# Antibody Fv variants against UPF0102 protein RT761_00070

The target was UPF0102 protein RT761_00070 from Atribacterota: MESTSKRIGQMGEEIASRIVTRRGKMKIIERNYRSRIGEIDIIARDRNTLVFIEVKTRAVLNAGFPEDSVTQYKQEKIRKVALYYLMSHGYNPNSIVFRFDVVSITFTGNDFAHPSIKYYKNAF

The starting Fv, numbered sequentially along each chain, was: VH: QVQLVQSGAEVKKPGSSVKVSCKASGGTFSSRFIHWVRQAPGQGLEWMGIIHPKRGVTYYNQRFKGRVTITADESTSTAYMELSSLRSEDTAVYYCARSDIGSYMFFAMDVWGQGTLVTVSS VL: DIVMTQTPLSLSVTPGQPASISCRSSQSIPKLFGITLLHWYLQKPGQSPQLLIYEVSNRFSGVPDRFSGSGSGTDFTLKISRVEAEDVGVYYCMQYSPGSTTFGQGTKLEIK

Structure prediction before any mutation:
């Protein structure tokens, strides 16, 4: 049986995928892209823009602390993984339109059907 | 582990051309970029251009516009730099160097060839 | 073209003393995916250049921690906290950007 923490993370990623596709009207290109130095949770296309999305999921008893930001270290890692992705897939990174978004998903108590969702466009 | 071995020194007359080779070993060729950099005697480094060997895409320093041609042969893991219409000020050591996106040090030249002296004299 | 201007062009340092080399660009170096592609190289006498610092402040593998890089925008600095005899050579900054990849003029470091 999977741990509670692992199941909550999986629910968060599924909710993020639905937010991206249904509300954001984006096309998901790849989920859980891994490289030697890190990973990107969701890669999606918003019209002519490539969107690299970090998913933050938590479960709390109370309202969440306002720490939805991604650390400078994590931001640098995500940027490098994204640049590697583009260059290894033959894109010219100097001519492609791209951005980095964060989606924060918070479950309060045992209510896994109505999470608090915050979407940060151009988060870093 | 990764090495770049260049062709030997050359003596050329003004107006002629030179083609320097750079054979690479080790690493994933698809993530590799080969740069060419020259250094005139007693002078600093001058970037000449870059090639993505697998895709054949090149970018050149505009100062060499029309005179430099960079090519690659993926089957032999060899890059070439040809400089035409040679003049005495083209006398320099010519280096190849790689930058490898697989190392996540983007466009940083972490492996250099030994250099090739090209002397242009009448 | 983005011109990279190094100061000083020559440095004479007593072993154990600090050294600082400035690299100034003629305009802000465009960031690629938020990354500033500003690198530092050392060319020891009779040798090919070798990478020291990549992306402003990251030491390349095997580079001693007495070397550090910093800066942003147009102003970048390489510092050596305690110069050693093996640090002799010419130091170059380099920036990569589309259509403009340039080196500084070099800074020759000598032991006094």
């Amino acid at each position: 049986m999977e741990s509670t923490s692992k199941r909550i993370g999986q629910m968060g990623e599924e909710i993020a995928s639905r937010i991206v596709t249904r509300r954001g009207k984006m096309k998901i290109i790849e989920r859980n892209y891994r490289s030697r130095i890190g990973e990107i949770d969701i890669i999606a296309r918003d019209r002519n823009t490539l969107v690299f999305i970090e998913v933050k999921t938590r479960a709390v008893l109370n309202a969440g602390f306002p720490e939805d930001s991604v650390t400078q270290y994590k931001q640098e890692k995500i940027r490098k993984v994204a640049l590697y992705y583009l260059m290894s897939h033959g894109y010219n990174p100097n001519s492609i339109v791209f951005r980095f978004d964060v989606v924060s998903i918070t479950f309060t108590g045992n209510d896994f059907a109505h999470p608090s969702i915050k979407y940060y466009k151009n988060a870093f | 582990q990764v090495q770049l071995v260049q062709s030997g020194a050359e003596v050329k007359k003004p107006g002629s051309s030179v083609k320097v080779s750079c054979k690479a070993s080790g690493g994933t060729f698809s993530s590799r970029f080969i740069h060419w950099v020259r250094q005139a005697p007693g002078q600093g480094l001058e970037w000449m251009g870059i090639i993505h060997p697998k895709r054949g895409v090149t970018y050149y320093n505009q100062r060499f516009k029309g005179r430099v041609t960079i090519t690659a042969d993926e089957s032999t893991s060899t890059a070439y730099m040809e400089l035409s219409s040679l003049r005495s000020e083209d006398t320099a050591v010519y280096y190849c160097a790689r930058s490898d996106i697989g190392s996540y040090m983007f466009f940083a030249m972490d492996v250099w060839g030994q250099g090739t002296l090209v002397t242009v004299s009448s | 073209d983005i011109v990279m201007t190094q100061t000083p062009l020559s440095l004479s340092v007593t072993p154990g003393q600090p050294a600082s080399i400035s690299c100034r660009s003629s305009q802000s170096i465009p960031k690629l995916f938020g990354i500033t592609l500003l690198h530092w190289y050392l060319q020891k006498p009779g040798q090919s250049p070798q990478l020291l610092i990549y992306e402003v402040s990251n030491r390349f593998s095997g580079v001693p921690d007495r070397f550090s890089g910093s800066g942003s925008g147009t102003d970048f600095t390489l510092k050596i906290s305690r110069v050693e005899a093996e640090d002799v050579g010419v130091y170059y900054c380099m920036q990569y950007s589309p259509g403009s990849t340039t080196f500084g003029q070099g800074t020759k470091l000598e032991i006094k």

Nothing was measured; all structures and effects on binding were computed predictions.

## 1. Heavy I101V/F106Y and light E55S

Predicted binding was greatly reduced. In the starting design, heavy I101 and F106 lay against target Y84 and M87, and light E55 formed a salt bridge with target K80. The mutant could not be placed reliably, so losing that bridge and disturbing the hydrophobic contacts were only possible causes.

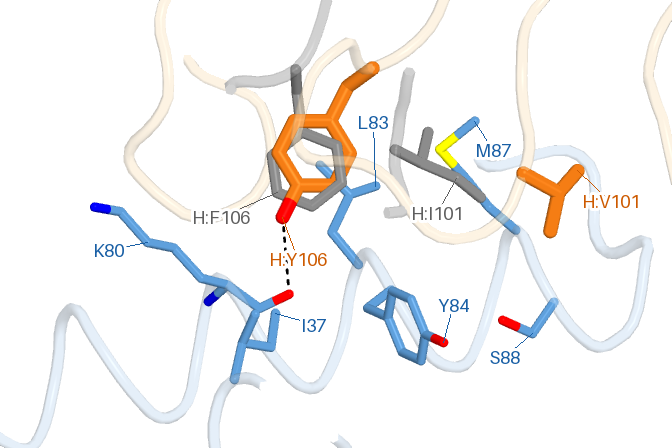
Heavy I101V/F106Y is shown near target L83, Y84 and M87, with old side chains gray, new ones orange and target residues blue. In every panel, a dashed line is a polar contact in that particular model; the discussion ignores those that don't recur across predictions.

## 2. Light F33Y

This mutant ranked worse than the start, which remained the incumbent. Light F33 in CDR-L1 had rested on a hydrophobic patch including target L83, L86, F98 and F100. An added hydroxyl may have been too bulky or polar there, but no dependable structure emerged.

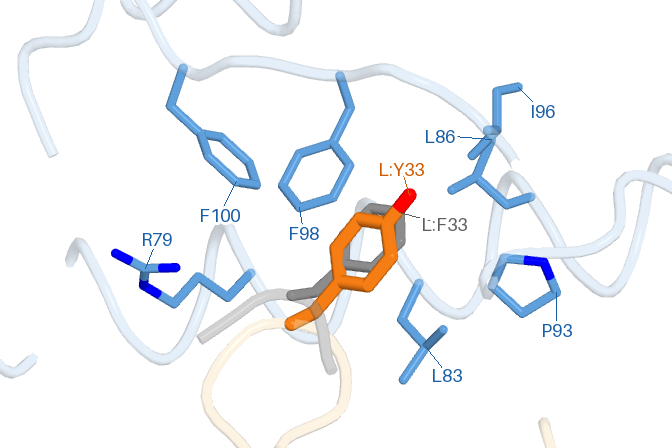
Light F33Y is shown beside target L83, L86, F98 and F100.

## 3. Light F33A

Alanine was predicted to be advantageous, and the mutant became the incumbent. It covered less of the patch but still touched target L83 and F98, while its backbone gained a hydrogen bond to target R79. Together with the tyrosine result, this suggested that a small side chain let the loop settle more comfortably.

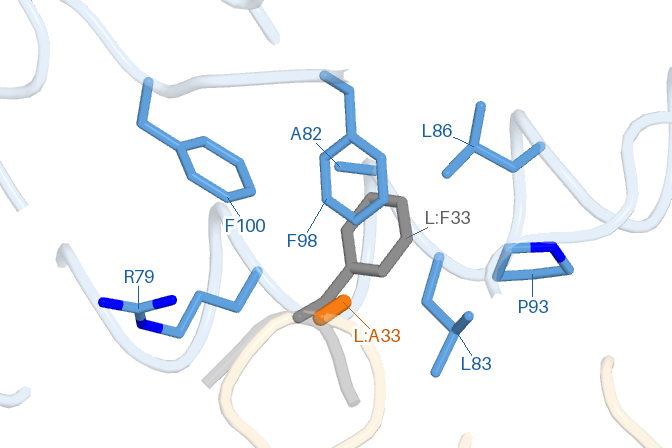
Light F33A is shown with target R79, L83 and F98.

## 4. Heavy S31D/I101P and light S97L

Predicted binding improved, and all three mutations were carried forward. Neither serine had made steady contact. Now heavy D31 in CDR-H1 formed a salt bridge with target R36 and a backbone hydrogen bond to target Y84, while light L97 met target N94. Heavy P101 stayed against target Y84 but exchanged M87 for I37.

The Fv also shifted, bringing heavy R32 near the like-charged target R36 and breaking hydrogen bonds from CDR-H3 to target S35 and R36. No single mutation could be credited from this comparison.

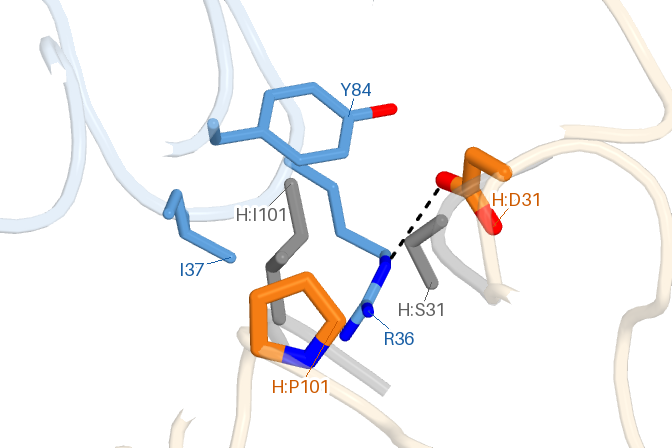
Heavy S31D/I101P is shown near target R36, I37 and Y84, with the old binder laid onto the new pose.

## 5. Heavy V57N and light I35L/E55W

The combination was predicted to be severely damaging. Heavy V57 had touched target S88, H89 and G90, while light I35 and E55 had supplied packing and a countercharge for target K80. Replacing the acid with a bulky, neutral ring was a plausible cause, but the mutant's position was too uncertain to tell.

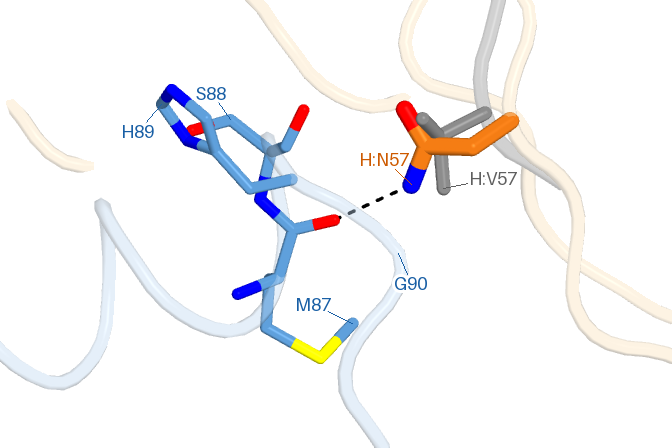
Heavy V57N is shown beside target S88, H89 and G90.

## 6. Heavy D31S/D100W

Predicted binding was weaker than the incumbent's. Both aspartates had formed salt bridges with target R36. Serine kept only the backbone hydrogen bond to target Y84, and tryptophan lay against the arginine without balancing its charge. Packing apparently could not replace charge pairing.

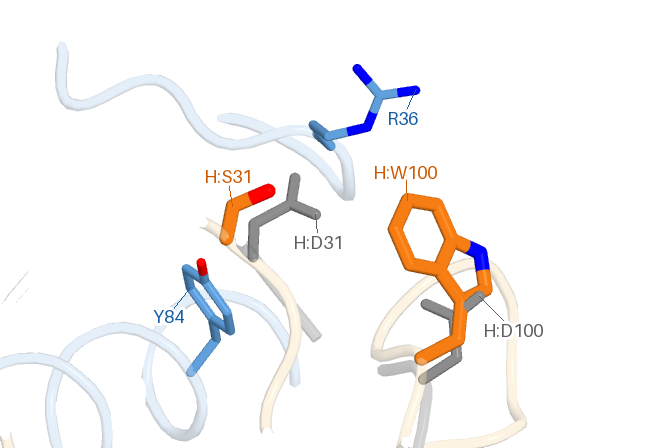
Heavy D31S/D100W is shown with target R36 and Y84.

## 7. Heavy H52N/Y104E and light L97Q

This mutant ranked far worse. Heavy N52 gained a hydrogen bond to target S88 but lost histidine's packing and hydrogen bond with target Y84. Heavy E104 paired with target K77, and light Q97 hydrogen-bonded to target N94, while the bridge from heavy D31 to target R36 disappeared. The new polar contacts seemingly did not offset the losses.

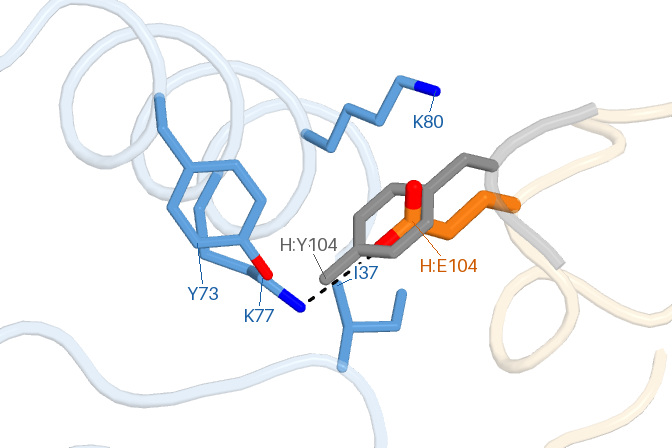
Heavy Y104E is shown near target I37, K77 and K80.

## 8. Heavy D31V

Valine was expected to reduce affinity. It touched target R36 but lost both the salt bridge and the backbone hydrogen bond to target Y84. As a single mutation, it supported the inference that aspartate itself was useful here.

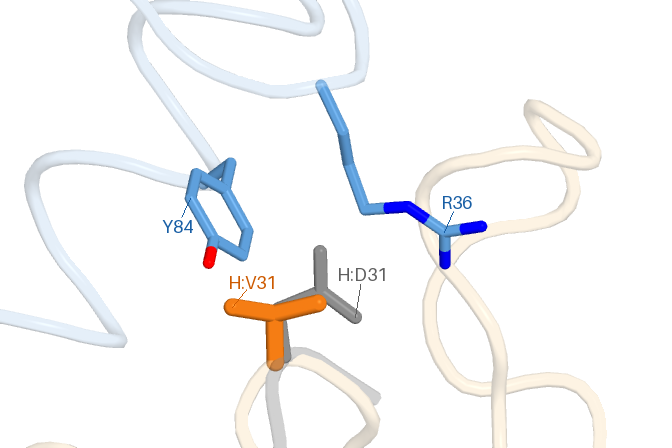
Heavy D31V is shown beside target R36 and Y84.

## 9. Heavy Y104T

Predicted binding was essentially unchanged, and the incumbent stayed. This CDR-H3 tyrosine had contacted target K80 through packing and a backbone hydrogen bond, whereas threonine only grazed it. The ring therefore appeared dispensable.

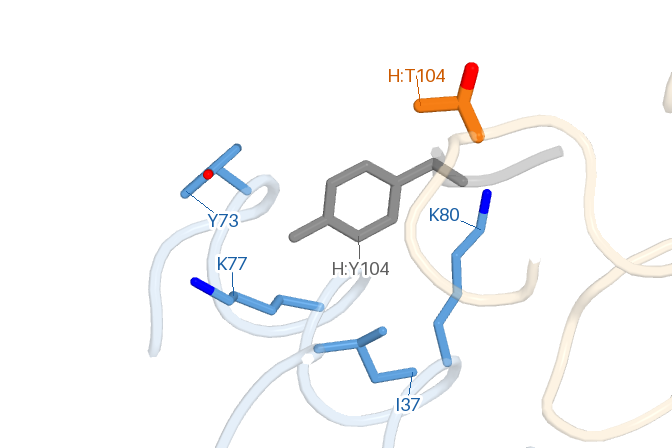
Heavy Y104T is shown with target I37, Y73, K77 and K80.

## 10. Heavy H52N/Y104L/F107M

These mutations were predicted to be damaging. Leucine preserved the contacts with target K80, but asparagine again gave up target Y84, and methionine kept target M87 while losing L83. The losses at heavy positions 52 and 107 were the likelier causes, although neither was isolated.

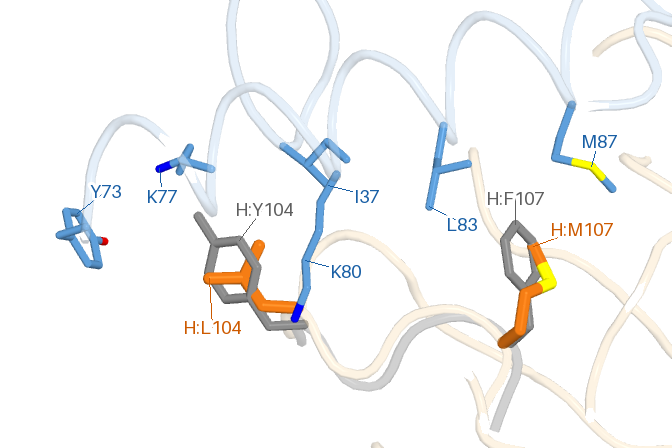
Heavy Y104L/F107M is shown near target K80, L83 and M87.

## 11. Heavy Y104I

Isoleucine was predicted to be tolerated, ranking about level with the incumbent without replacing it. It kept the backbone hydrogen bond to target K80 but lost the packing. Like threonine, it suggested that little depended on an aromatic side chain here.

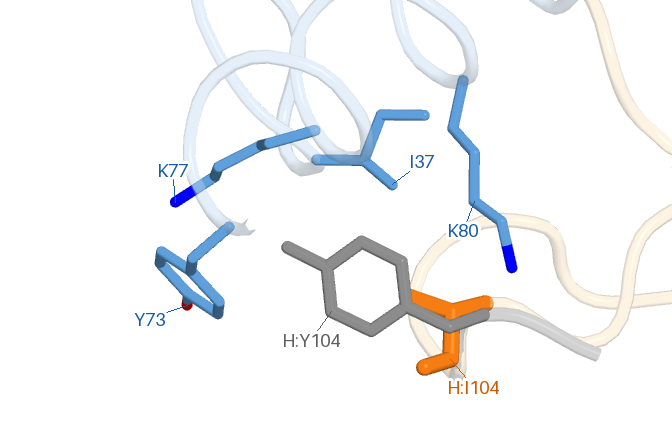
Heavy Y104I is shown beside target I37, K77 and K80.

## 12. Heavy R32Y/F107Y

The pair ranked worse. Heavy Y32 removed a positive charge near target R36 but scarcely reached that residue. Heavy Y107 still lay against target L83 and M87, and heavy Y59 lost its packing against target Y91. A hydroxyl among hydrophobic side chains may have been costly, though the contacts gave no clear explanation.

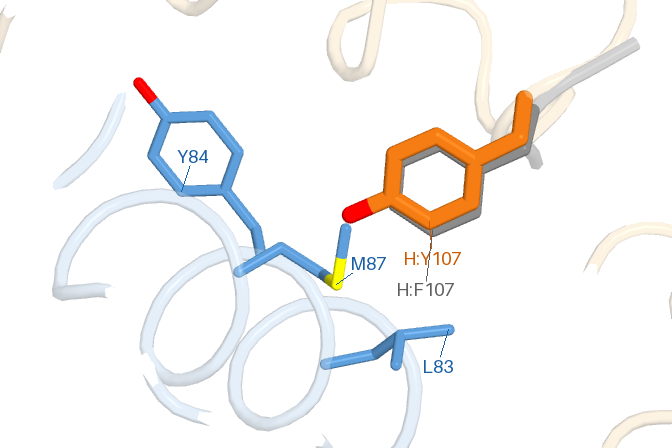
Heavy F107Y is shown with target L83, Y84 and M87.

## 13. Heavy R32Q/Y59L

Predicted binding was reduced. Heavy Y59 in CDR-H2 had covered target M87, G90 and Y91 and hydrogen-bonded to the backbone of M87 and Y91. Leucine, shorter and lacking a hydroxyl, only brushed target M87, which probably explained the decline. Heavy Q32 also made little contact with target R36.

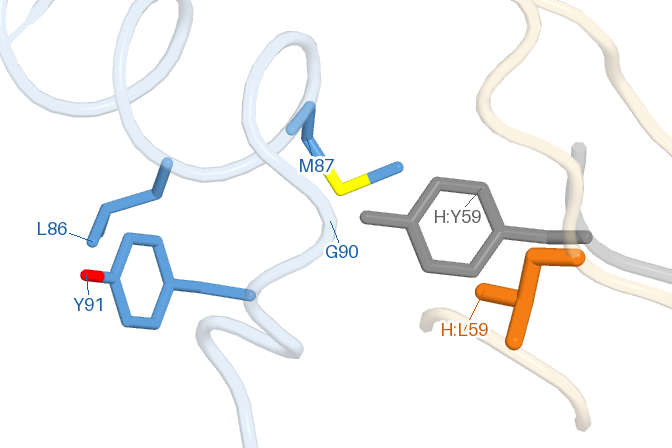
Heavy Y59L is shown near target M87, G90 and Y91.

## 14. Heavy Y59Q and light E55I/P98L

The mutant's predicted binding was much weaker. Light L98 kept proline's contacts, but heavy Q59 replaced tyrosine's network with a hydrogen bond to the backbone of target G90. Light I55 lost the salt bridge to target K80. Every mutant lacking light E55 had fared very poorly, though always alongside other mutations.

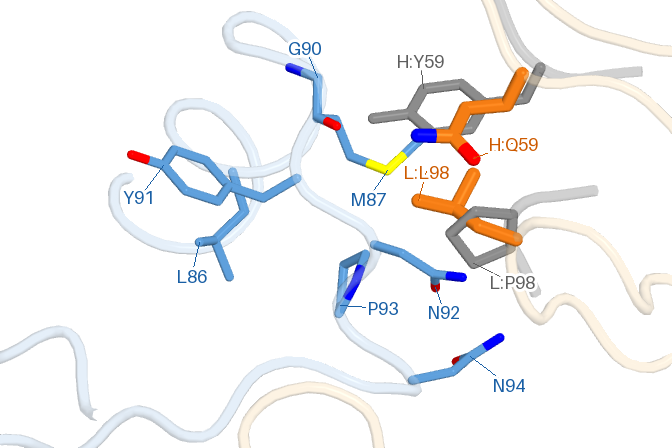
Heavy Y59Q and light P98L are shown with target M87, G90, Y91, N92 and P93.

## 15. Heavy R32V and light Y96F

This pair was expected to enhance affinity and became the incumbent. Valine removed the like charge beside target R36 while hardly touching it. Light F96 in CDR-L3 stayed against target M87 without a hydroxyl, and heavy Y104 gained packing on target I37 and K77.

Less repulsion or a more hydrophobic contact could have helped. However, tyrosine and glutamine had also neutralized heavy position 32 in mutants that ranked worse, so charge removal did not guarantee a gain.

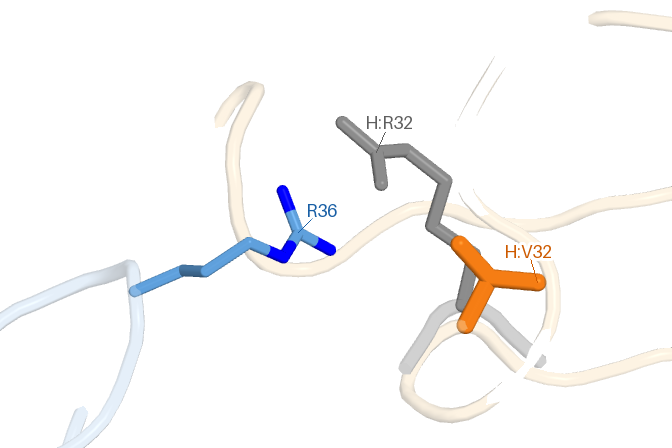
Heavy R32V is shown beside target R36.

## 16. Heavy H52Y/R55Y

Predicted binding was about the same, and the incumbent was retained. Heavy Y52 reproduced histidine's hydrogen bond to target Y84 and its packing on Y84 and S88, suggesting that either polar ring could serve. Heavy Y55 stayed against target S88 and H89 but lost arginine's hydrogen bond to the S88 backbone.

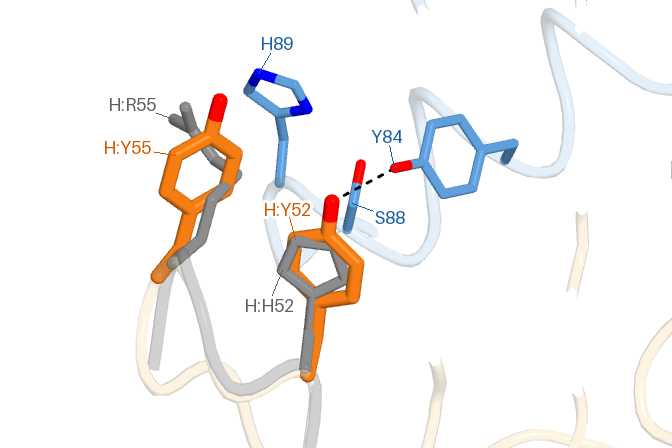
Heavy H52Y/R55Y is shown near target Y84, S88 and H89.

## The final design and the target's preferences

Mutant 15 was the best design and ranked far better than the start, with a confidently predicted interface. It carried heavy S31D/R32V/I101P and light F33A/Y96F/S97L: VH: QVQLVQSGAEVKKPGSSVKVSCKASGGTFSDVFIHWVRQAPGQGLEWMGIIHPKRGVTYYNQRFKGRVTITADESTSTAYMELSSLRSEDTAVYYCARSDPGSYMFFAMDVWGQGTLVTVSS VL: DIVMTQTPLSLSVTPGQPASISCRSSQSIPKLAGITLLHWYLQKPGQSPQLLIYEVSNRFSGVPDRFSGSGSGTDFTLKISRVEAEDVGVYYCMQFLPGSTTFGQGTKLEIK

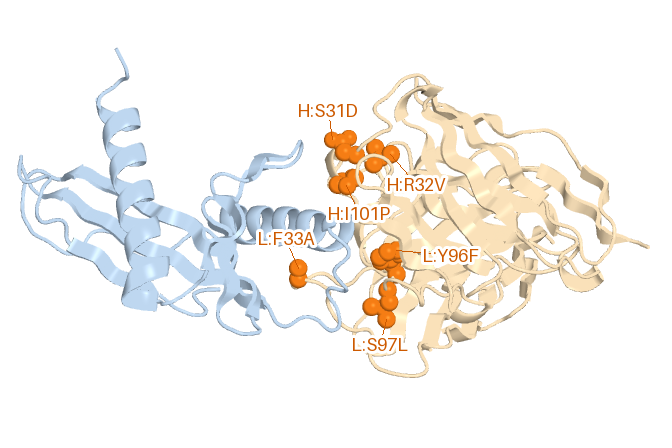
The final complex is shown with the target pale blue, the binder pale orange and side chains differing from the start as orange spheres.

The predictions favored a hydrophobic center, with heavy F33, P101, F106 and F107 and light F96 covering target L83, Y84 and M87. Around it they favored acids facing basic residues: heavy D31 and D100 for target R36, and light E55 for target K80. Rings capable of hydrogen bonding appeared to suit heavy positions 52 and 59. Light position 33 did best with a small side chain, while heavy position 104 tolerated threonine or isoleucine.

The clearest changes to avoid were tyrosine at light 33 and valine at heavy 31. With less certainty, because the mutations came in combinations, the predictions also disfavored removing light E55 or heavy D100, losing the rings at heavy 52, 59 or 107, and adding hydroxyls to heavy F106 or F107.